The target is an AsnC/Lrp ligand binding domain-containing transcription regulator from Candidatus Verstraetearchaeota, possibly a single domain of it: MVQVLVLINAEKVSVLDIVSKLEKMPEVLDVFPTFGRFDVVAFFNAESRESVKDLVRRIAALDGVLKTETLVEL

The starting binder is a 72-residue miniprotein: SLKQIVARIARFLLRSGPNLEVDPDDGREDSPEQAVFDAAEKLLQALFGPVSFDSFDEAQDALRSFLDDVDQ

The predicted pose of the binder on its target:
Amino acid sequence: MVQVLVLINAEKVSVLDIVSKLEKMPEVLDVFPTFGRFDVVAFFNAESRESVKDLVRRIAALDGVLKTETLVEL
Amino acid sequence: SLKQIVARIARFLLRSGPNLEVDPDDGREDSPEQAVFDAAEKLLQALFGPVSFDSFDEAQDALRSFLDDVDQ
């Protein structure tokens, strides 16, 4: 298992929908929206470094996601 | 609690800094340092409201100070 932090810039109207969808993902540990221009912070356990690519792609494909920044534990 | 969530993620950022990998799809200009900087701002904003840093080092120092307060 590897820990992954994903920082999400999103359309404001989509933030709560994005949070709801992320909370249903089996890899999820924590999800919360942030203040301001905002953005979702999501923390995950992924099965492997190889599976992180698929995890990030699934997040980026959600409606309203504008940008992701991903930090992966090595 | 939110404070405990933020503390867990702050420890991840400080522990994993040299070994962090940014977006595996490539094409990103973001460095691991920029990603840590962005994460530190969002984490501390969740607890304290508007927060900004001038550098990666400043962001790390803020995370360490926060964790020192939590660990007291």

The site lies mostly on the target's β-strands. Binder helices 1 and 2 cover a hydrophobic patch formed by target Leu5, Phe32, Val41, Phe43 and Leu71, while binder strand 1 pairs with the backbone of target Thr70 and Val72. Charged target residues, including Asp30, Arg49, Lys67 and Glu69, border the patch. All structures and outcomes here are computed from models of the complex, not measured.

Q: How does K42A, in helix 2, compare with the starting binder?

A: Predicted binding is far stronger, and this candidate becomes the working design. Binder Lys42 lies against target Thr34 and Val41. Alanine gives up that packing, but the binder backbone at both 42 and 46 now hydrogen-bonds to target Thr34. Removing a long, charged side chain from a partly hydrophobic spot probably lets the helix settle closer.

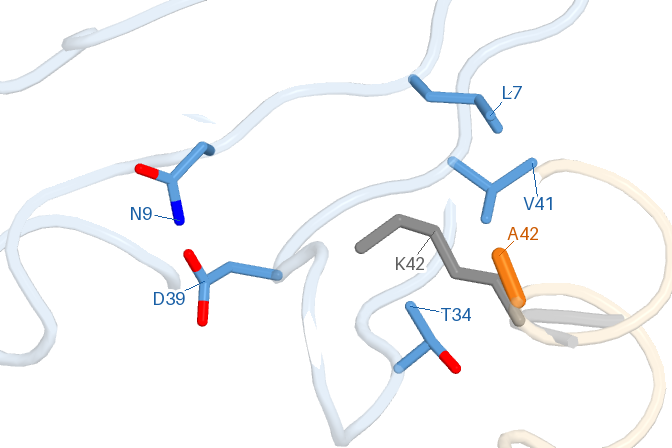
K42A is shown near target Leu7, Thr34 and Val41, with the old side chain gray, the new one orange and target residues blue. Here and below, any dashes link polar atoms that lie close in one sampled model; a bond that most other predictions lack is treated as absent in the text.

Q: What does V22L do in strand 1?

A: The ranking is about the same, so valine stays. Binder Val22 only grazes target Thr70, and leucine adds an equally faint touch on target Leu71. The extra carbon seems to find little to hold.

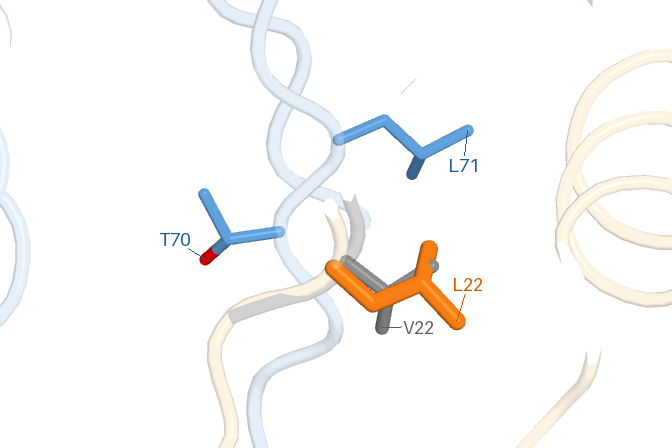
V22L is shown beside target Thr70 and Leu71.

Q: How does S16N, in helix 1, fare?

A: Predicted affinity is essentially unchanged, and the substitution is not kept. In this working design, serine and asparagine alike make only glancing contact with target Glu73.

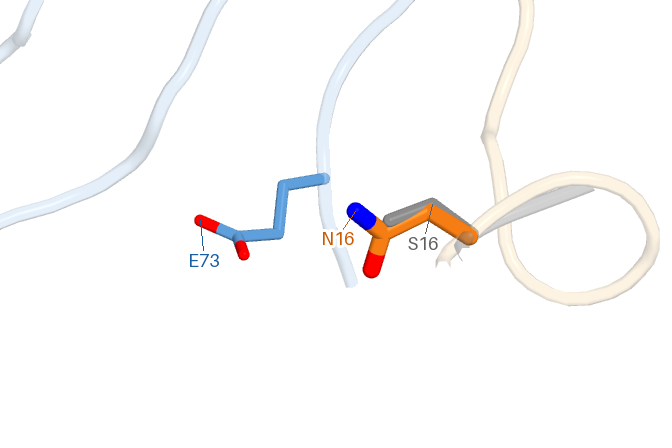
S16N is shown next to target Glu73.

Q: What follows from A46T in helix 2?

A: The candidate ranks worse and is dropped. Binder Ala46 rests on target Phe32 and Thr34, with a backbone hydrogen bond to the latter. Threonine still touches Phe32 and hydrogen-bonds to Thr34, but binder Val6 and Leu43 lose contact with that ring. The branched side chain may wedge the helices away from it, a cost that new packing on target Phe35 apparently cannot repay.

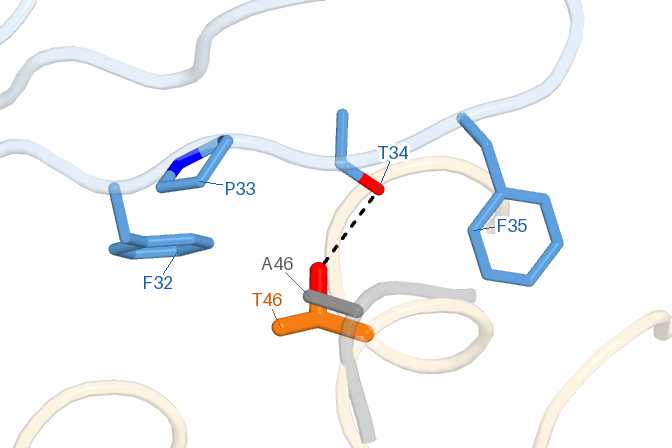
A46T is shown with target Phe32, Pro33, Thr34 and Phe35.

Q: R8M/A46G changes a residue in each of helices 1 and 2. What happens?

A: By the model, this candidate is far less likely to bind, and neither substitution is kept. Binder Met8 trades arginine's salt bridge with target Asp30 for packing on target Phe43. Binder Gly46 retains the backbone hydrogen bond but loses alanine's packing on target Phe32 and Thr34, and glycine also tends to destabilize helices. Either change could be responsible.

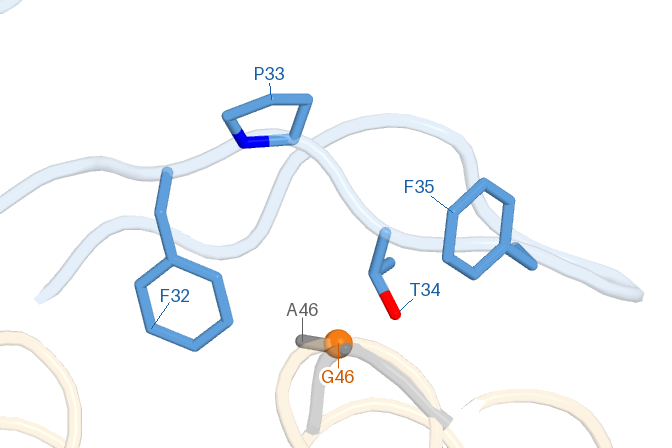
A46G is shown against target Phe32, Pro33, Thr34 and Phe35.

Q: Where does I9Q/Q45V, in the same helices, rank?

A: It is inferior by the score, so the working design stands. Binder Gln9 touches target Leu5, Phe32 and Phe43 just as isoleucine does, but burying a polar amide among them is probably costly. Binder Val45 packs against target Phe35, which glutamine only brushes, while binder Ala46 loses its hold on target Thr34. The effects cannot be separated.

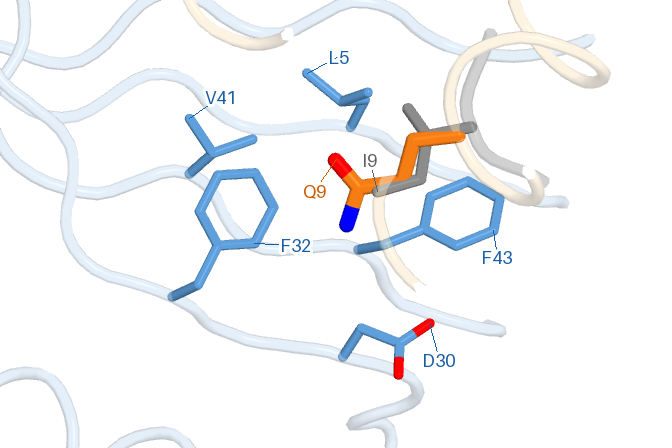
I9Q is shown among target Leu5, Phe32, Val41 and Phe43.

Q: What is the effect of L2P/I9A, both in helix 1?

A: Predicted affinity decreases, and the pair is discarded. Binder Pro2 loses leucine's contact with target Phe32. Binder Ala9 still reaches target Phe43, but no longer Leu5 or Phe32. Although binder Arg8 gains contacts with target Leu29 and Phe43, both substitutions thin the cover over the hydrophobic patch, which plausibly explains the decline.

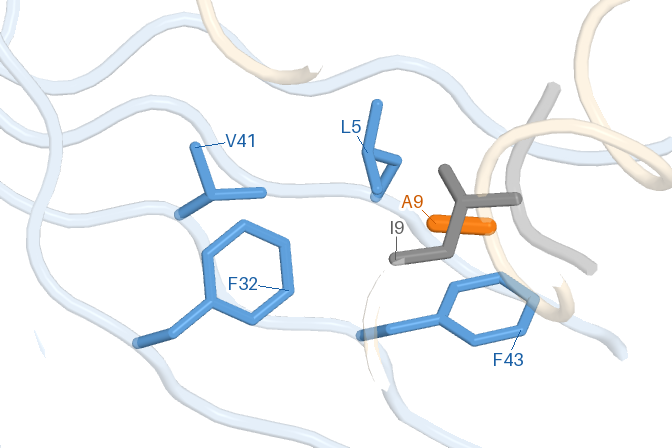
I9A is shown facing target Leu5, Phe32, Val41 and Phe43.

Q: D30V/L43I alters a loop and helix 2. How does it compare?

A: It ranks better and becomes the working design. Binder Asp30 has no lasting target contact, whereas Val30 leans on target Glu69. Binder Ile43 keeps leucine's contact with target Phe32 and adds Val41. A closer hydrophobic fit may help, as may removing a negative charge near a glutamate, but neither substitution is tested alone.

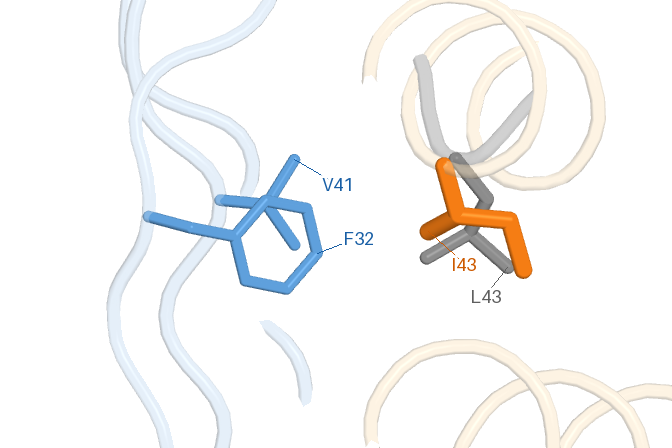
L43I is shown with target Phe32 and Val41.

Q: What comes of L20Y/P24M, in and just before strand 1?

A: Predicted binding holds about level, and the pair is not carried forward. Binder Tyr20 loses leucine's packing on target Leu71, while binder Met24 replaces Val30 against target Glu69. Binder Arg15 gains a salt bridge to target Glu73, and binder Asp25 gains hydrogen bonds to target Thr68. Gains and losses may cancel.

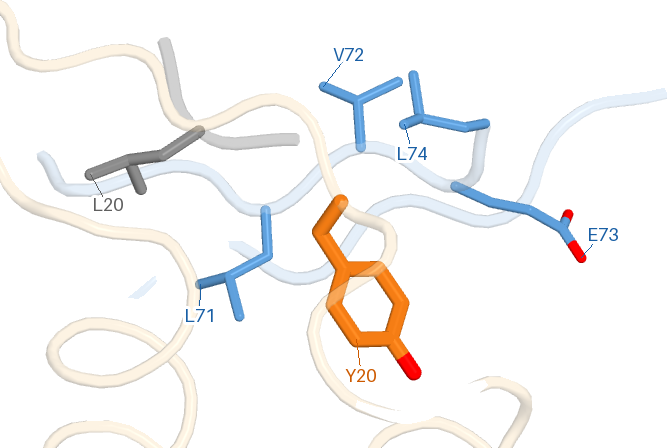
L20Y is shown near target Leu71, Val72, Glu73 and Leu74, with the old binder laid onto the new pose.

Q: How does S16N fare now that D30V/L43I is in place?

A: Predicted affinity increases, and S16N joins the working design. Binder Asn16 packs against target Glu73, which serine only skims. Binder Asp25 also gains hydrogen bonds to target Thr68, extending the backbone pairing, while binder Val30 leaves target Glu69. The same substitution makes no clear difference earlier, so its value appears to depend on the surrounding sequence.

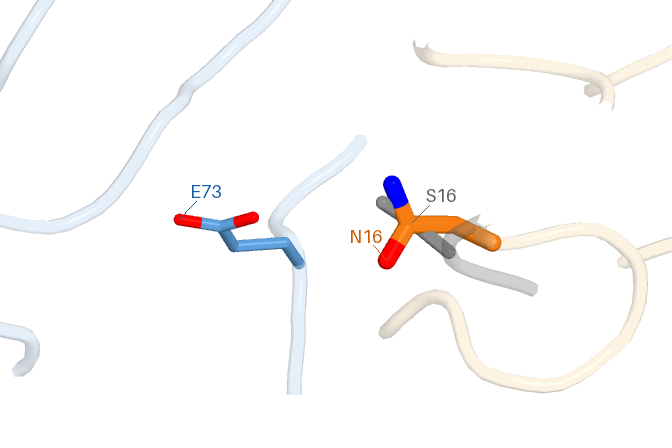
S16N is shown alongside target Glu73.

Q: What does A39V do in helix 2?

A: Predicted binding is weaker, so alanine stays. Either side chain rests on target Leu7, but with valine, binder Asp26 loses its salt bridge to target Lys67. The local contacts do not explain the result, though valine may be too bulky here and is less suited to a helix.

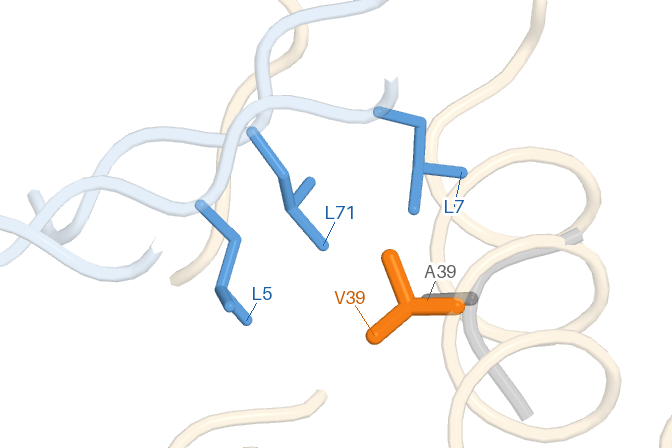
A39V is shown with target Leu5, Leu7 and Leu71.

Q: D38N removes a charge from helix 2. What is the result?

A: The candidate is about as likely to bind, by the model, and is not adopted. Binder Asp38 forms a salt bridge with target Arg37 and touches target Phe38, but sits near the like charge of target Glu69. Asparagine gives up those contacts and hydrogen-bonds to Glu69. Relief from repulsion may balance the lost attraction.

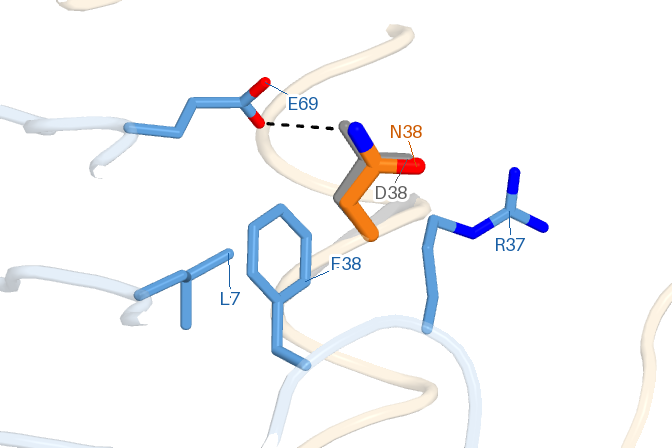
D38N is shown among target Arg37, Phe38 and Glu69.

Q: How does Q45N, further along helix 2, rank?

A: It roughly ties with the working design, which keeps glutamine. Both amides hydrogen-bond to the backbone of target Phe35. Asparagine also packs against that residue, with no evident benefit.

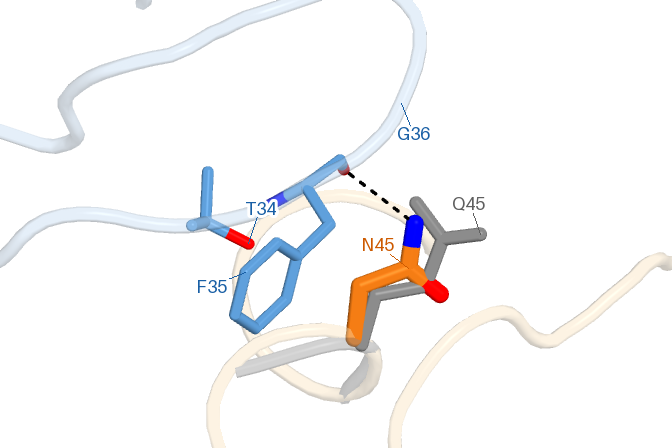
Q45N is shown beside target Thr34, Phe35 and Gly36.

Q: What happens with I5A/D25S, in helix 1 and the loop after strand 1?

A: The candidate is superior by the score and becomes the working design. Binder Ala5 keeps isoleucine's contacts with target Asp30 and Phe32. Binder Ser25 preserves aspartate's hydrogen bonds to the backbone of target Thr68, though it no longer touches target Lys67. Elsewhere, binder Leu20 gains target Glu73, and binder Asp38 stops packing against target Glu69. These shifts offer no clear explanation, and neither substitution can take sole credit.

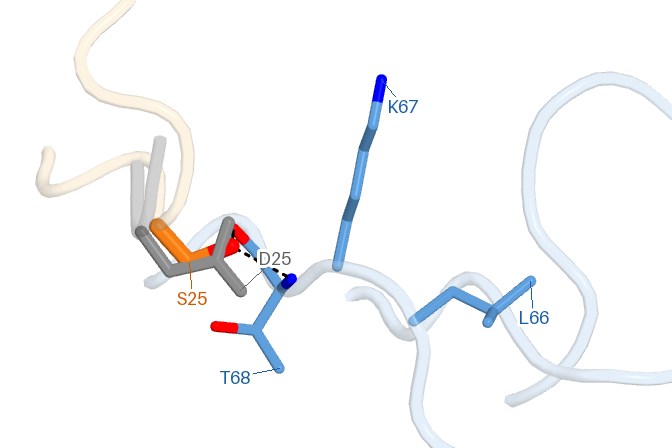
D25S is shown near target Leu66, Lys67 and Thr68.

Q: How does R8H/V36W, spanning helices 1 and 2, compare?

A: Predicted affinity hardly moves, and the working design is unchanged. Binder His8 replaces the salt bridge to target Asp30 with a hydrogen bond and adds packing on target Leu29 and Phe43, perhaps an even trade. Binder Trp36, despite its size, only grazes target Leu71, as valine does.

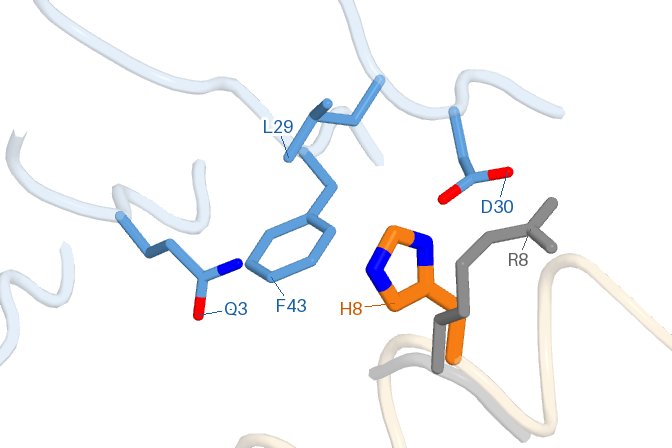
R8H is shown with target Gln3, Leu29, Asp30 and Phe43.

Q: L13F/L20W puts aromatic rings in helix 1 and the following loop. What is the outcome?

A: It ranks far worse and is set aside. Binder Phe13 presses on target Leu5 and Leu71, which leucine scarcely reaches, and binder Trp20 adds target Val72 to leucine's contacts. However, binder Phe12 loses target Leu5, and binder Ala39 loses target Leu7. One or both rings may prop the helices out of their previous fit.

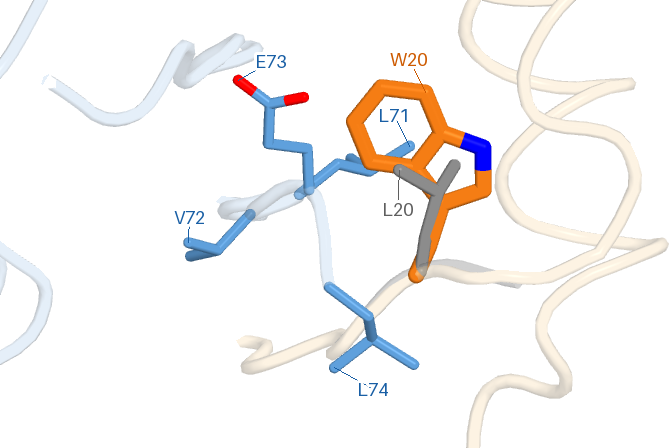
L20W is shown along target Leu71, Val72, Glu73 and Leu74.

Q: What does E21V/A39F do, in strand 1 and helix 2?

A: Predicted binding is far weaker, and neither substitution is kept. Binder Val21 maintains the backbone pairing with target Val72 and touches target Leu74, but forfeits glutamate's salt bridge to target Arg49. Binder Phe39 reaches beyond target Leu7 to Leu5, Val6 and Leu71. Given the A39V result, those extra contacts may reflect crowding, although the lost salt bridge could matter as much.

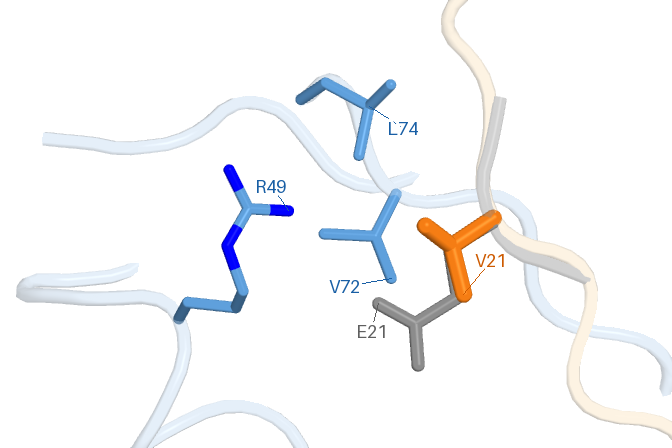
E21V is shown with target Arg49, Val72 and Leu74.

The best design overall carries I5A/S16N/D25S/D30V/K42A/L43I and ranks far better than the start, with a confidently predicted interface: SLKQAVARIARFLLRNGPNLEVDPSDGREVSPEQAVFDAAEAILQALFGPVSFDSFDEAQDALRSFLDDVDQ

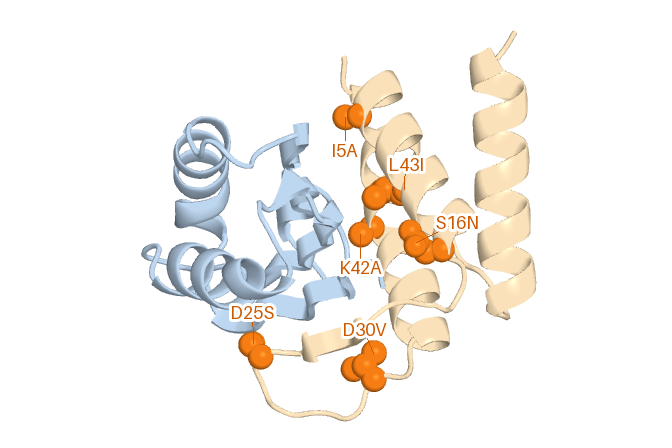
The whole final complex is shown with the target pale blue, the binder pale orange and side chains that differ from the start as orange spheres.

The predictions favor a close-fitting hydrophobic cover over target Leu5, Phe32, Val41, Phe43 and Leu71, supplied by binder Leu2, Val6, Ile9, Phe12, Leu20 and Ile43. Where helix 2 passes target Leu7 and Thr34, they favor alanine at binder positions 39, 42 and 46, with position 42 giving the clearest gain from a single substitution.

Around that core, the favored design pairs the backbone of binder Glu21, Asp23 and Ser25 with target Val72, Thr70 and Thr68. It also offers polar partners: binder Arg8 for target Asp30, binder Glu21 for target Arg49, and binder Asp26 for target Lys67. Asparagine at binder position 16 helps only in some settings, while positions 22, 38 and 45 tolerate conservative changes.

The predictions argue against larger side chains at binder positions 39, 42 and 46. Less certainly, because the evidence comes from paired substitutions, they disfavor glycine at 46, a polar or small residue at 9, large aromatics at 13 and 20 together, and nonpolar residues at 8 or 21. Added contacts alone do not ensure stronger predicted binding on this surface, especially when they displace existing packing.